How does a protein grip a surface where greasy side chains lie right beside charged ones? It has to cover the first kind without leaving the second short of polar partners. That was the problem posed by the MTTase N-terminal domain of RimO, the ribosomal protein uS12 methylthiotransferase of Lawsonia intracellularis. Every structure and outcome here was computed, and none was measured in a lab.

The target sequence was: LRCHAISLGCPKNRVDTERLLGSLGIPLTFIDYPNNADFVFINTCSFIHTAVQESVNTILQLVADVEELSEKPFIIVAGCFVGRYGEKILKKDIPEVDLWLDNKEIESWNEQILLALN

The starting binder, a 125-residue nanobody, was: QVQLQESGGGLVQPGSSLRLSCAASGFTFDEYNMHWVRQAPGKGPEWVSIIFSLIRIPNYATSVKGRFSISRDNPSKTLYLQMNSLRPEDSAVYYCAREEYRISGGRRRRALAYRGQGTQVTVSS

Computed backbone of the complex, before any changes:
Amino acid sequence: LRCHAISLGCPKNRVDTERLLGSLGIPLTFIDYPNNADFVFINTCSFIHTAVQESVNTILQLVADVEELSEKPFIIVAGCFVGRYGEKILKKDIPEVDLWLDNKEIESWNEQILLALN
Amino acid sequence: QVQLQESGGGLVQPGSSLRLSCAASGFTFDEYNMHWVRQAPGKGPEWVSIIFSLIRIPNYATSVKGRFSISRDNPSKTLYLQMNSLRPEDSAVYYCAREEYRISGGRRRRALAYRGQGTQVTVSS
Repeated sequence: LRCHAISLGCPKNRVDTERLLGSLGIPLTFIDYPNNADFVFINTCSFIHTAVQESVNTILQLVADVEELSEKPFIIVAGCFVGRYGEKILKKDIPEVDLWLDNKEIESWNEQILLALN
Repeated sequence: QVQLQESGGGLVQPGSSLRLSCAASGFTFDEYNMHWVRQAPGKGPEWVSIIFSLIRIPNYATSVKGRFSISRDNPSKTLYLQMNSLRPEDSAVYYCAREEYRISGGRRRRALAYRGQGTQVTVSS
């Protein structure tokens, strides 16, 4: 599977995102753009602070970037932004995202991702 | 039926401020994301800003970020756009729009409905 990963905060968070996704036990190729990606993973939680405005800007920019593609990637947004608002609210305001992963459920993220990609 | 009525435009000098209003009726205003869009003569529509219904965080086009501020008052069913440091390139008819979603080719896409005649903003010396 081809993955486009976006991590908010410092470059260390990109490494942490790739380690998480690498633990899925499936072959992943990381690519620099959402074009031709099977899925996009946005890590909104750094280990610093949740930036609500930065999270909104990043999510909406990604949604806009993929809007014209005939083959939309599966969009996963995870982390502190999701924990702040909850899936119910976020699904209503930003329905383009396919999977919201609450930072309070981090122990189950791998399972949820594998289930959604099948 | 959905109605949106824009007001507050006018002729102003560069550097001035204006506050646009959009009165909404015919739908549950609180439940919809709302947008401002503008259209200059001879150009297609240009998206300006969104404010979400529930998370209430704004987002702006790069061309207006830092100068414009979107807000909403759900009890009065009114959307606002505060425009500061106006430039001649901001001259346009401004429309408010209710966000709608369509499913096209298995994808959810944002679509914007324009319901009023808009309000003219002209920035000229």

Numbering ran sequentially along each chain, with no antibody scheme. The binder's CDR2 lay across the target's V56, L60 and D93, while CDR3 reached its P95, E96 and the backbone around E67.

The first step combined E31->D in CDR1, P58->A in CDR2, and Y101->T and R108->D in CDR3. On the target, E31 had grazed K92, P58's backbone had hydrogen-bonded to Q53, Y101 had held D93's backbone and P95, and R108 had brushed P95 and E96. In this variant, predicted binding was weaker than at the start. D31 gained a backbone bond to target K92, but T101 lost the bond to D93. No single change could be blamed.

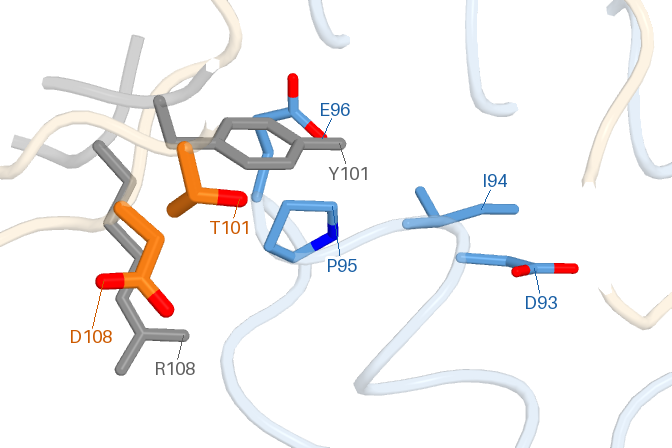
Y101->T and R108->D near target D93 to E96, with old side chains gray, new ones orange and target residues blue. In every panel, a dashed line is a polar contact in that particular model; a bond that most other predictions lack is treated as absent in the text.

Next, R110->Y replaced a CDR3 arginine that had formed a salt bridge with target E96. Predicted binding strength grew, and this became the running best. The tyrosine made no lasting contact, but binder R108 took over the bridge, perhaps covering the loss. The contacts did not explain the gain.

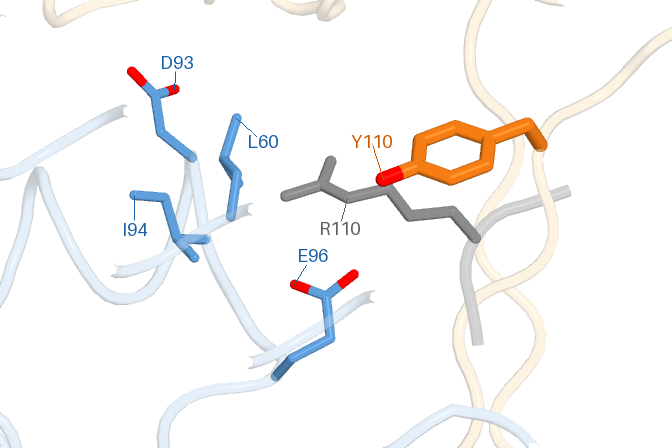
R110->Y, with target L60, D93, I94 and E96.

F52->I removed a CDR2 ring that had rested against target L60, D93 and I94. As a result, much predicted affinity was lost. Isoleucine kept those partners, but the binder shifted and its N59 let go of target N57 and L60. Branching next to the backbone may have fitted poorly.

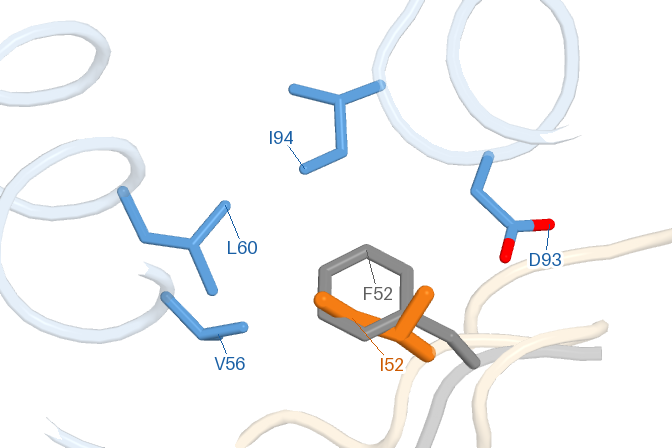
F52->I, with target V56, L60, D93 and I94.

F52->L replaced the same ring with leucine. The prediction was affinity-enhancing, and the change was kept. Leucine met target V56, D93 and I94, while binder I55 newly reached target F81 and L90. Leucine and isoleucine are isomers, so shape probably mattered more than size, with leucine letting the loop settle against the hydrophobic patch.

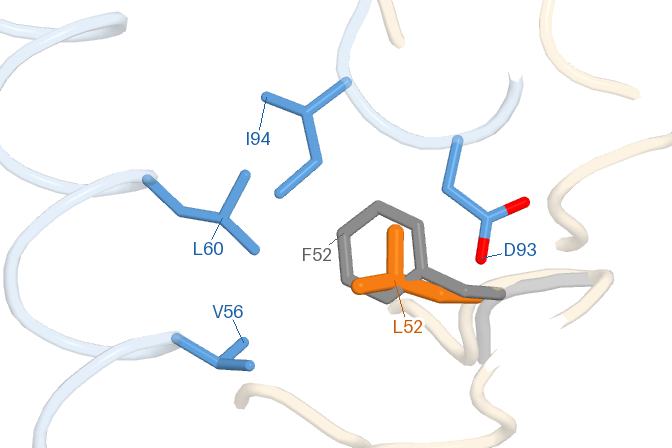
F52->L, with target V56, L60, D93 and I94.

Y110->R returned arginine to a position where tyrosine had lacked a stable partner. Modelled binding was about as strong as in the running best, which kept Y110. The pose moved and R110 bridged to target E96, but binder I55 left target L90, possibly an even trade.

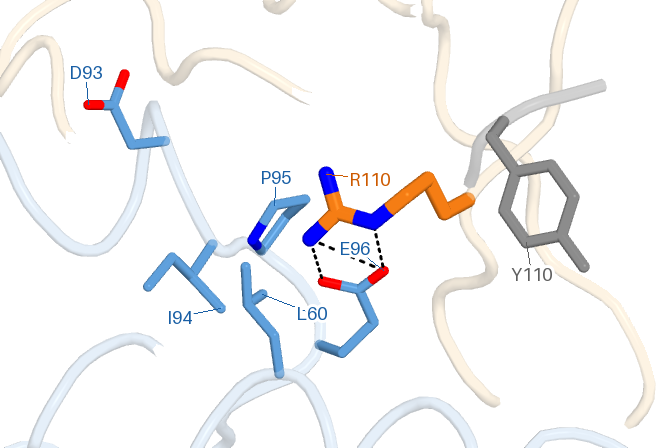
Y110->R near target P95 and E96, with the old binder laid onto the new pose.

E31->R reversed a CDR1 charge at the fringe of target K92. Predicted binding strength shrank. R31 bonded to that lysine through its backbone, the pose shifted, and binder I55 lost target L90. Bringing like charges together may have carried a cost.

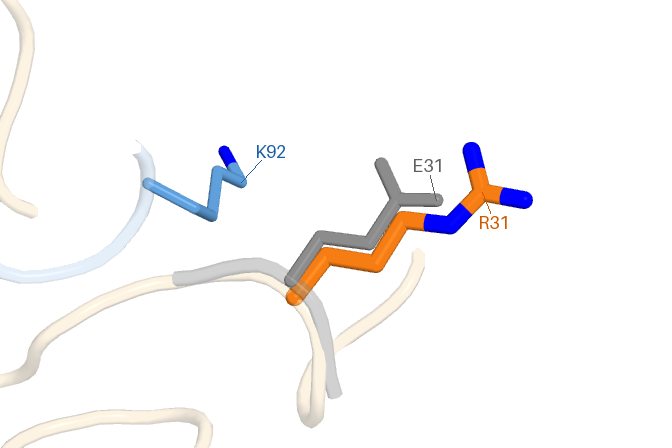
E31->R beside target K92.

I55->Y altered the CDR2 residue that had nestled against target F81, Y85 and L90, its backbone bonded to D93. Predicted affinity fell steeply. No reliable binding arrangement emerged, so there were no contacts to read, but a large ring plausibly overfilled the space.

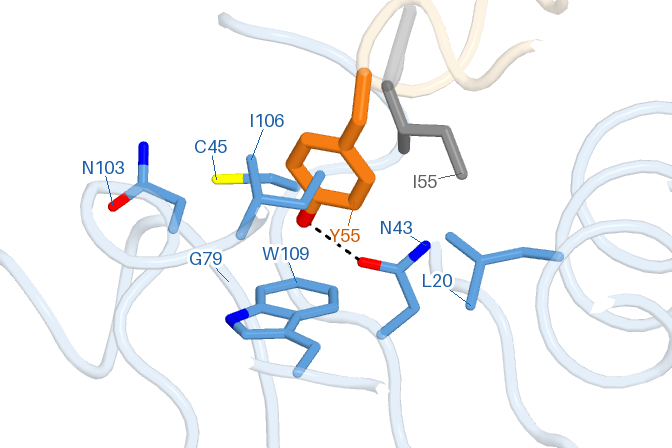
I55->Y near target L20, N43, C45 and W109, with the old binder laid onto the new pose.

N59->V removed a CDR2 amide that had hydrogen-bonded to target N57 and leaned on L60. The change was computed to be affinity-reducing. Valine touched target V56 and N57 without that bond, and binder P58 lost its backbone bond to target Q53. A short, branched side chain apparently could not make up for the amide.

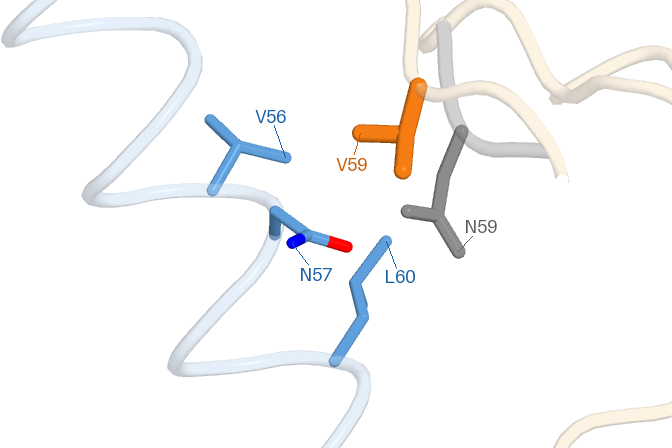
N59->V, with target V56, N57 and L60.

L52->M put a flexible chain where leucine had met target V56, D93 and I94. This variant was predicted to bind more weakly than the running best. Methionine added target L60, but the pose shifted and binder I55 lost target F81 and L90. Position 52 seemed to matter partly through how it seated I55.

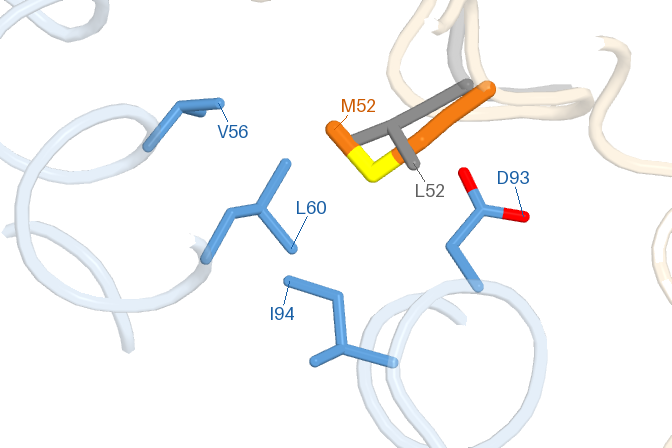
L52->M, with target V56, L60, D93 and I94.

The next step joined D30->E in CDR1, S53->A and L54->N in CDR2, and Y110->R. D30 and Y110 had made no lasting contact, S53 had hydrogen-bonded to target D93, and L54 had lain against target I89, K92 and D93. Predicted binding strength grew, and all four were carried forward. In a shifted pose, A53 gave up its bond to target D93, while N54 added a side-chain bond to it and kept the backbone one. R110 regained target E96, and E30 stayed free. An amide plausibly suited the carboxylate better than leucine had, though no variant isolated that change.

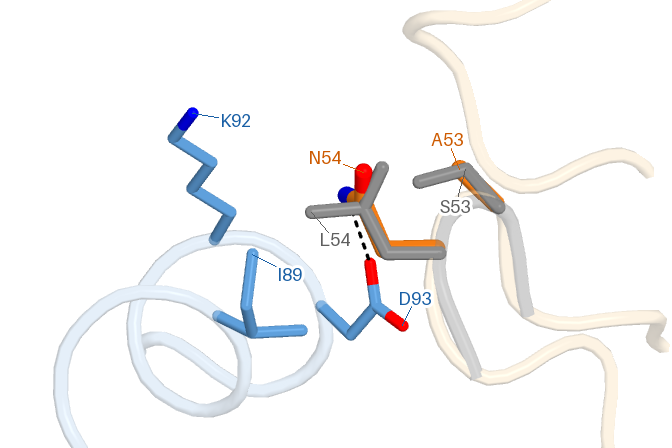
L54->N and S53->A, with target I89, K92 and D93.

N59->M again replaced the amide that had held target N57 and L60. Predicted affinity was neither clearly gained nor lost, so N59 stayed. Methionine lay along target N57, L60 and Q61, and its reach perhaps repaid the missing hydrogen bond as valine's could not.

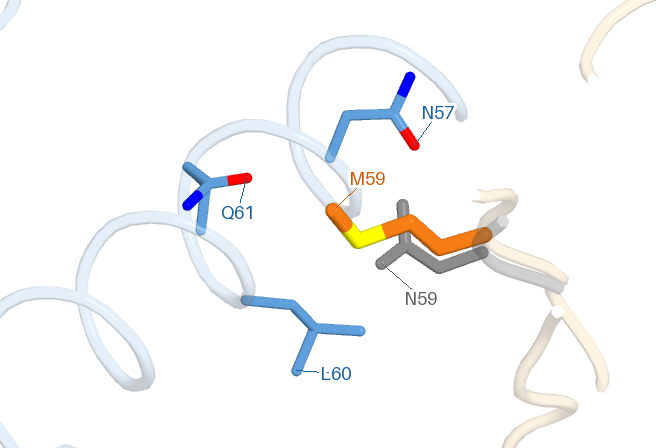
N59->M, with target N57, L60 and Q61.

Then came N33->K, I50->N, I57->V and R107->F, spanning all three CDRs. On the target, N33 had bonded to D93's backbone, I50 had grazed L60, I57 had covered V52, Q53 and V56, and R107 had touched K72 and bonded to the backbones of E67 and L69. The set was predicted to be strongly affinity-reducing. The complex could not be placed with confidence, leaving the cause unresolved.

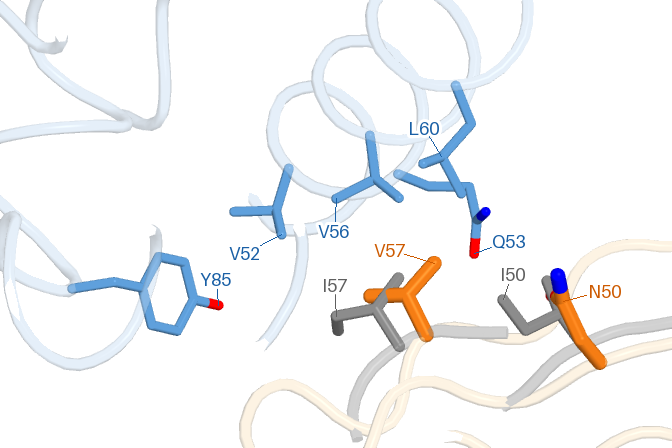
I57->V and I50->N, with target V52, Q53, V56, L60 and Y85.

I55->F brought a ring without a hydroxyl to where isoleucine had met target F81, Y85 and L90. Modelled binding was far weaker than in the running best. Phenylalanine kept those partners and added V56 and D93, but the binder moved, its I57 losing target V52 and its P58 losing target Q53. Taken with the tyrosine result, this suggested that bulk was the trouble.

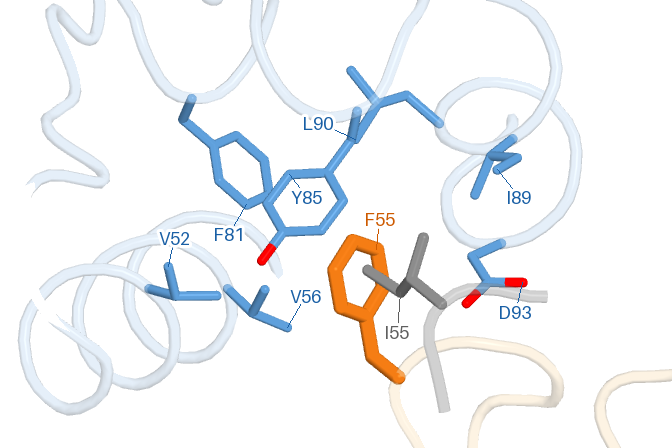
I55->F, with target V56, F81, Y85, L90 and D93.

I57->L moved a methyl branch in the CDR2 residue covering target V52, Q53 and V56. Expected binding strength shrank. Leucine touched the same residues, yet binder L52 lost target I94 and binder I55 lost target F81. The altered shape probably disturbed its neighbours' packing.

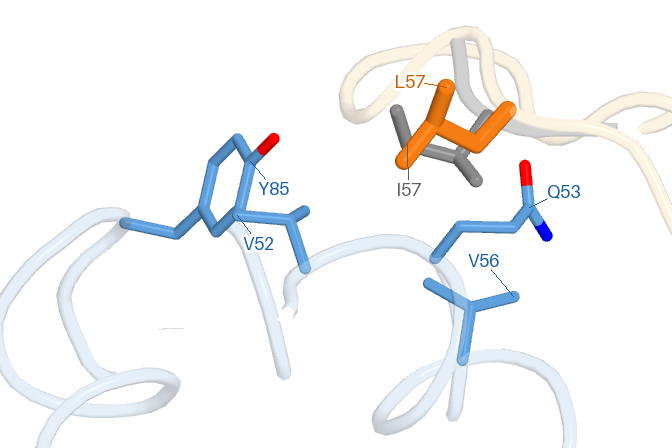
I57->L, with target V52, Q53, V56 and Y85.

R108->L took the charge from a CDR3 residue resting on target P95. Predicted affinity was essentially unchanged, and R108 remained. Leucine still met the proline and added a backbone bond to target K72, suggesting that this charge was dispensable with R110 present.

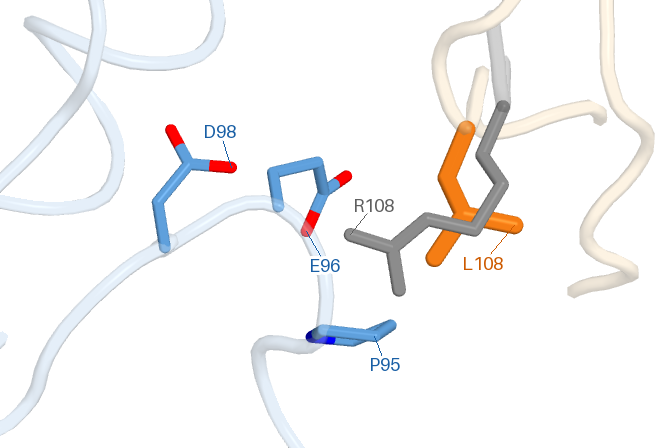
R108->L, with target P95, E96 and D98.

Y101->T, now alone, removed a CDR3 ring lying against target P95 and E96. The prediction was affinity-neutral, and Y101 stayed. Threonine only skimmed the proline, so the ring's packing seemed to contribute little in this design.

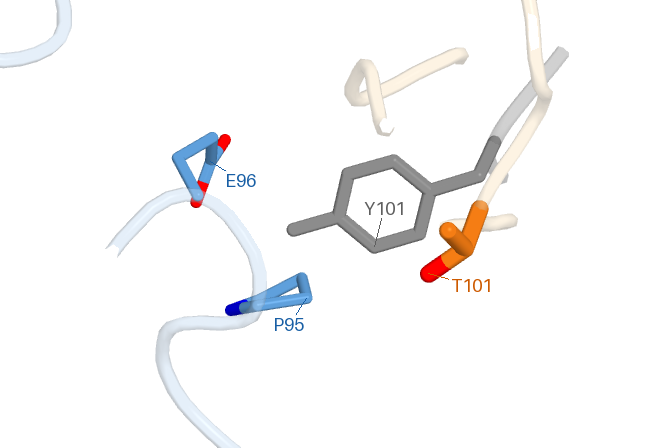
Y101->T, with target P95 and E96.

Another step combined L52->F, A53->S, R108->S and R110->S. On the target, L52 had contacted D93 and I94, A53 had brushed D93, R108 had rested on P95, and R110 had paired with E96. Predicted binding was far weaker than in the running best, and no trustworthy pose emerged. Losing both arginines that could bridge to the glutamate may have hurt, as may the returning ring, but their effects could not be separated.

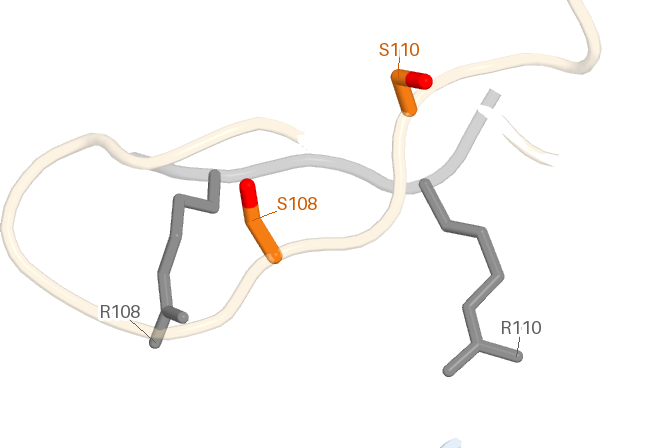
R110->S and R108->S, with the old binder laid onto the new pose and no target residue close enough to draw.

A53->H enlarged a CDR2 residue that had only grazed target D93. Predicted binding strength shrank. Histidine pressed against that aspartate and hydrogen-bonded to it, but binder R110 lost its bridge to target E96, and binder R107 came near the like charge of target K72. Those costs may have outweighed the new bonds.

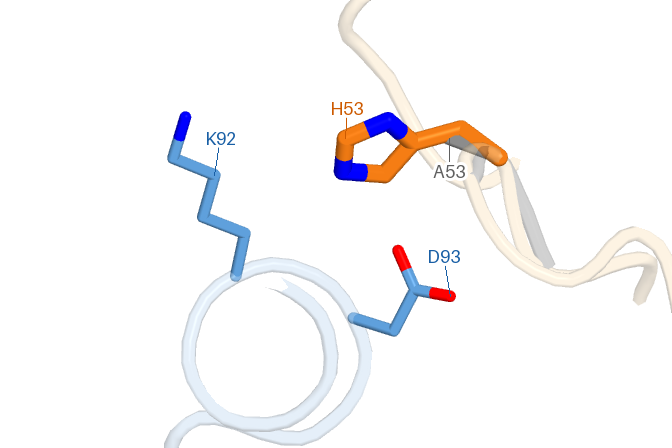
A53->H, with target K92 and D93.

The best design overall therefore carried D30->E, F52->L, S53->A and L54->N, with position 110 back at arginine. It had a confidently modelled interface and was predicted to bind far better than the start.

Its sequence was: QVQLQESGGGLVQPGSSLRLSCAASGFTFEEYNMHWVRQAPGKGPEWVSIILANIRIPNYATSVKGRFSISRDNPSKTLYLQMNSLRPEDSAVYYCAREEYRISGGRRRRALAYRGQGTQVTVSS

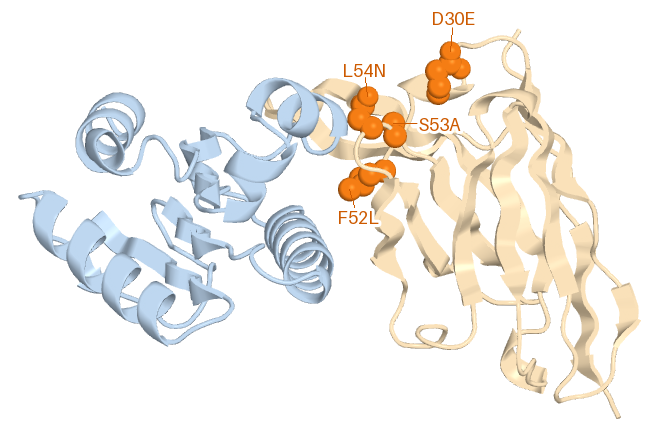
The whole final complex, with the target pale blue, the binder pale orange and side chains that differ from the start as orange spheres.

So what did this target want? The predictions favored an interface carried by CDR2, with aliphatic side chains of particular shapes: L52 against target I94, I55 against target F81, Y85 and L90, and I57 against target V52 and V56. Beside that packing, they favored hydrogen bonds to target D93, supplied by binder N33, N54 and the backbone of I55, with a small residue at binder position 53. Position 59 accepted asparagine or methionine. CDR3 tolerated single changes at 101, 108 and 110, although every favored design kept an arginine paired with target E96.

The predictions argued against aromatic rings at binder position 55, isoleucine or methionine at 52, leucine at 57, valine at 59, histidine at 53 and arginine at 31. An extra contact at one position was seldom worth loosening the packing of its neighbours.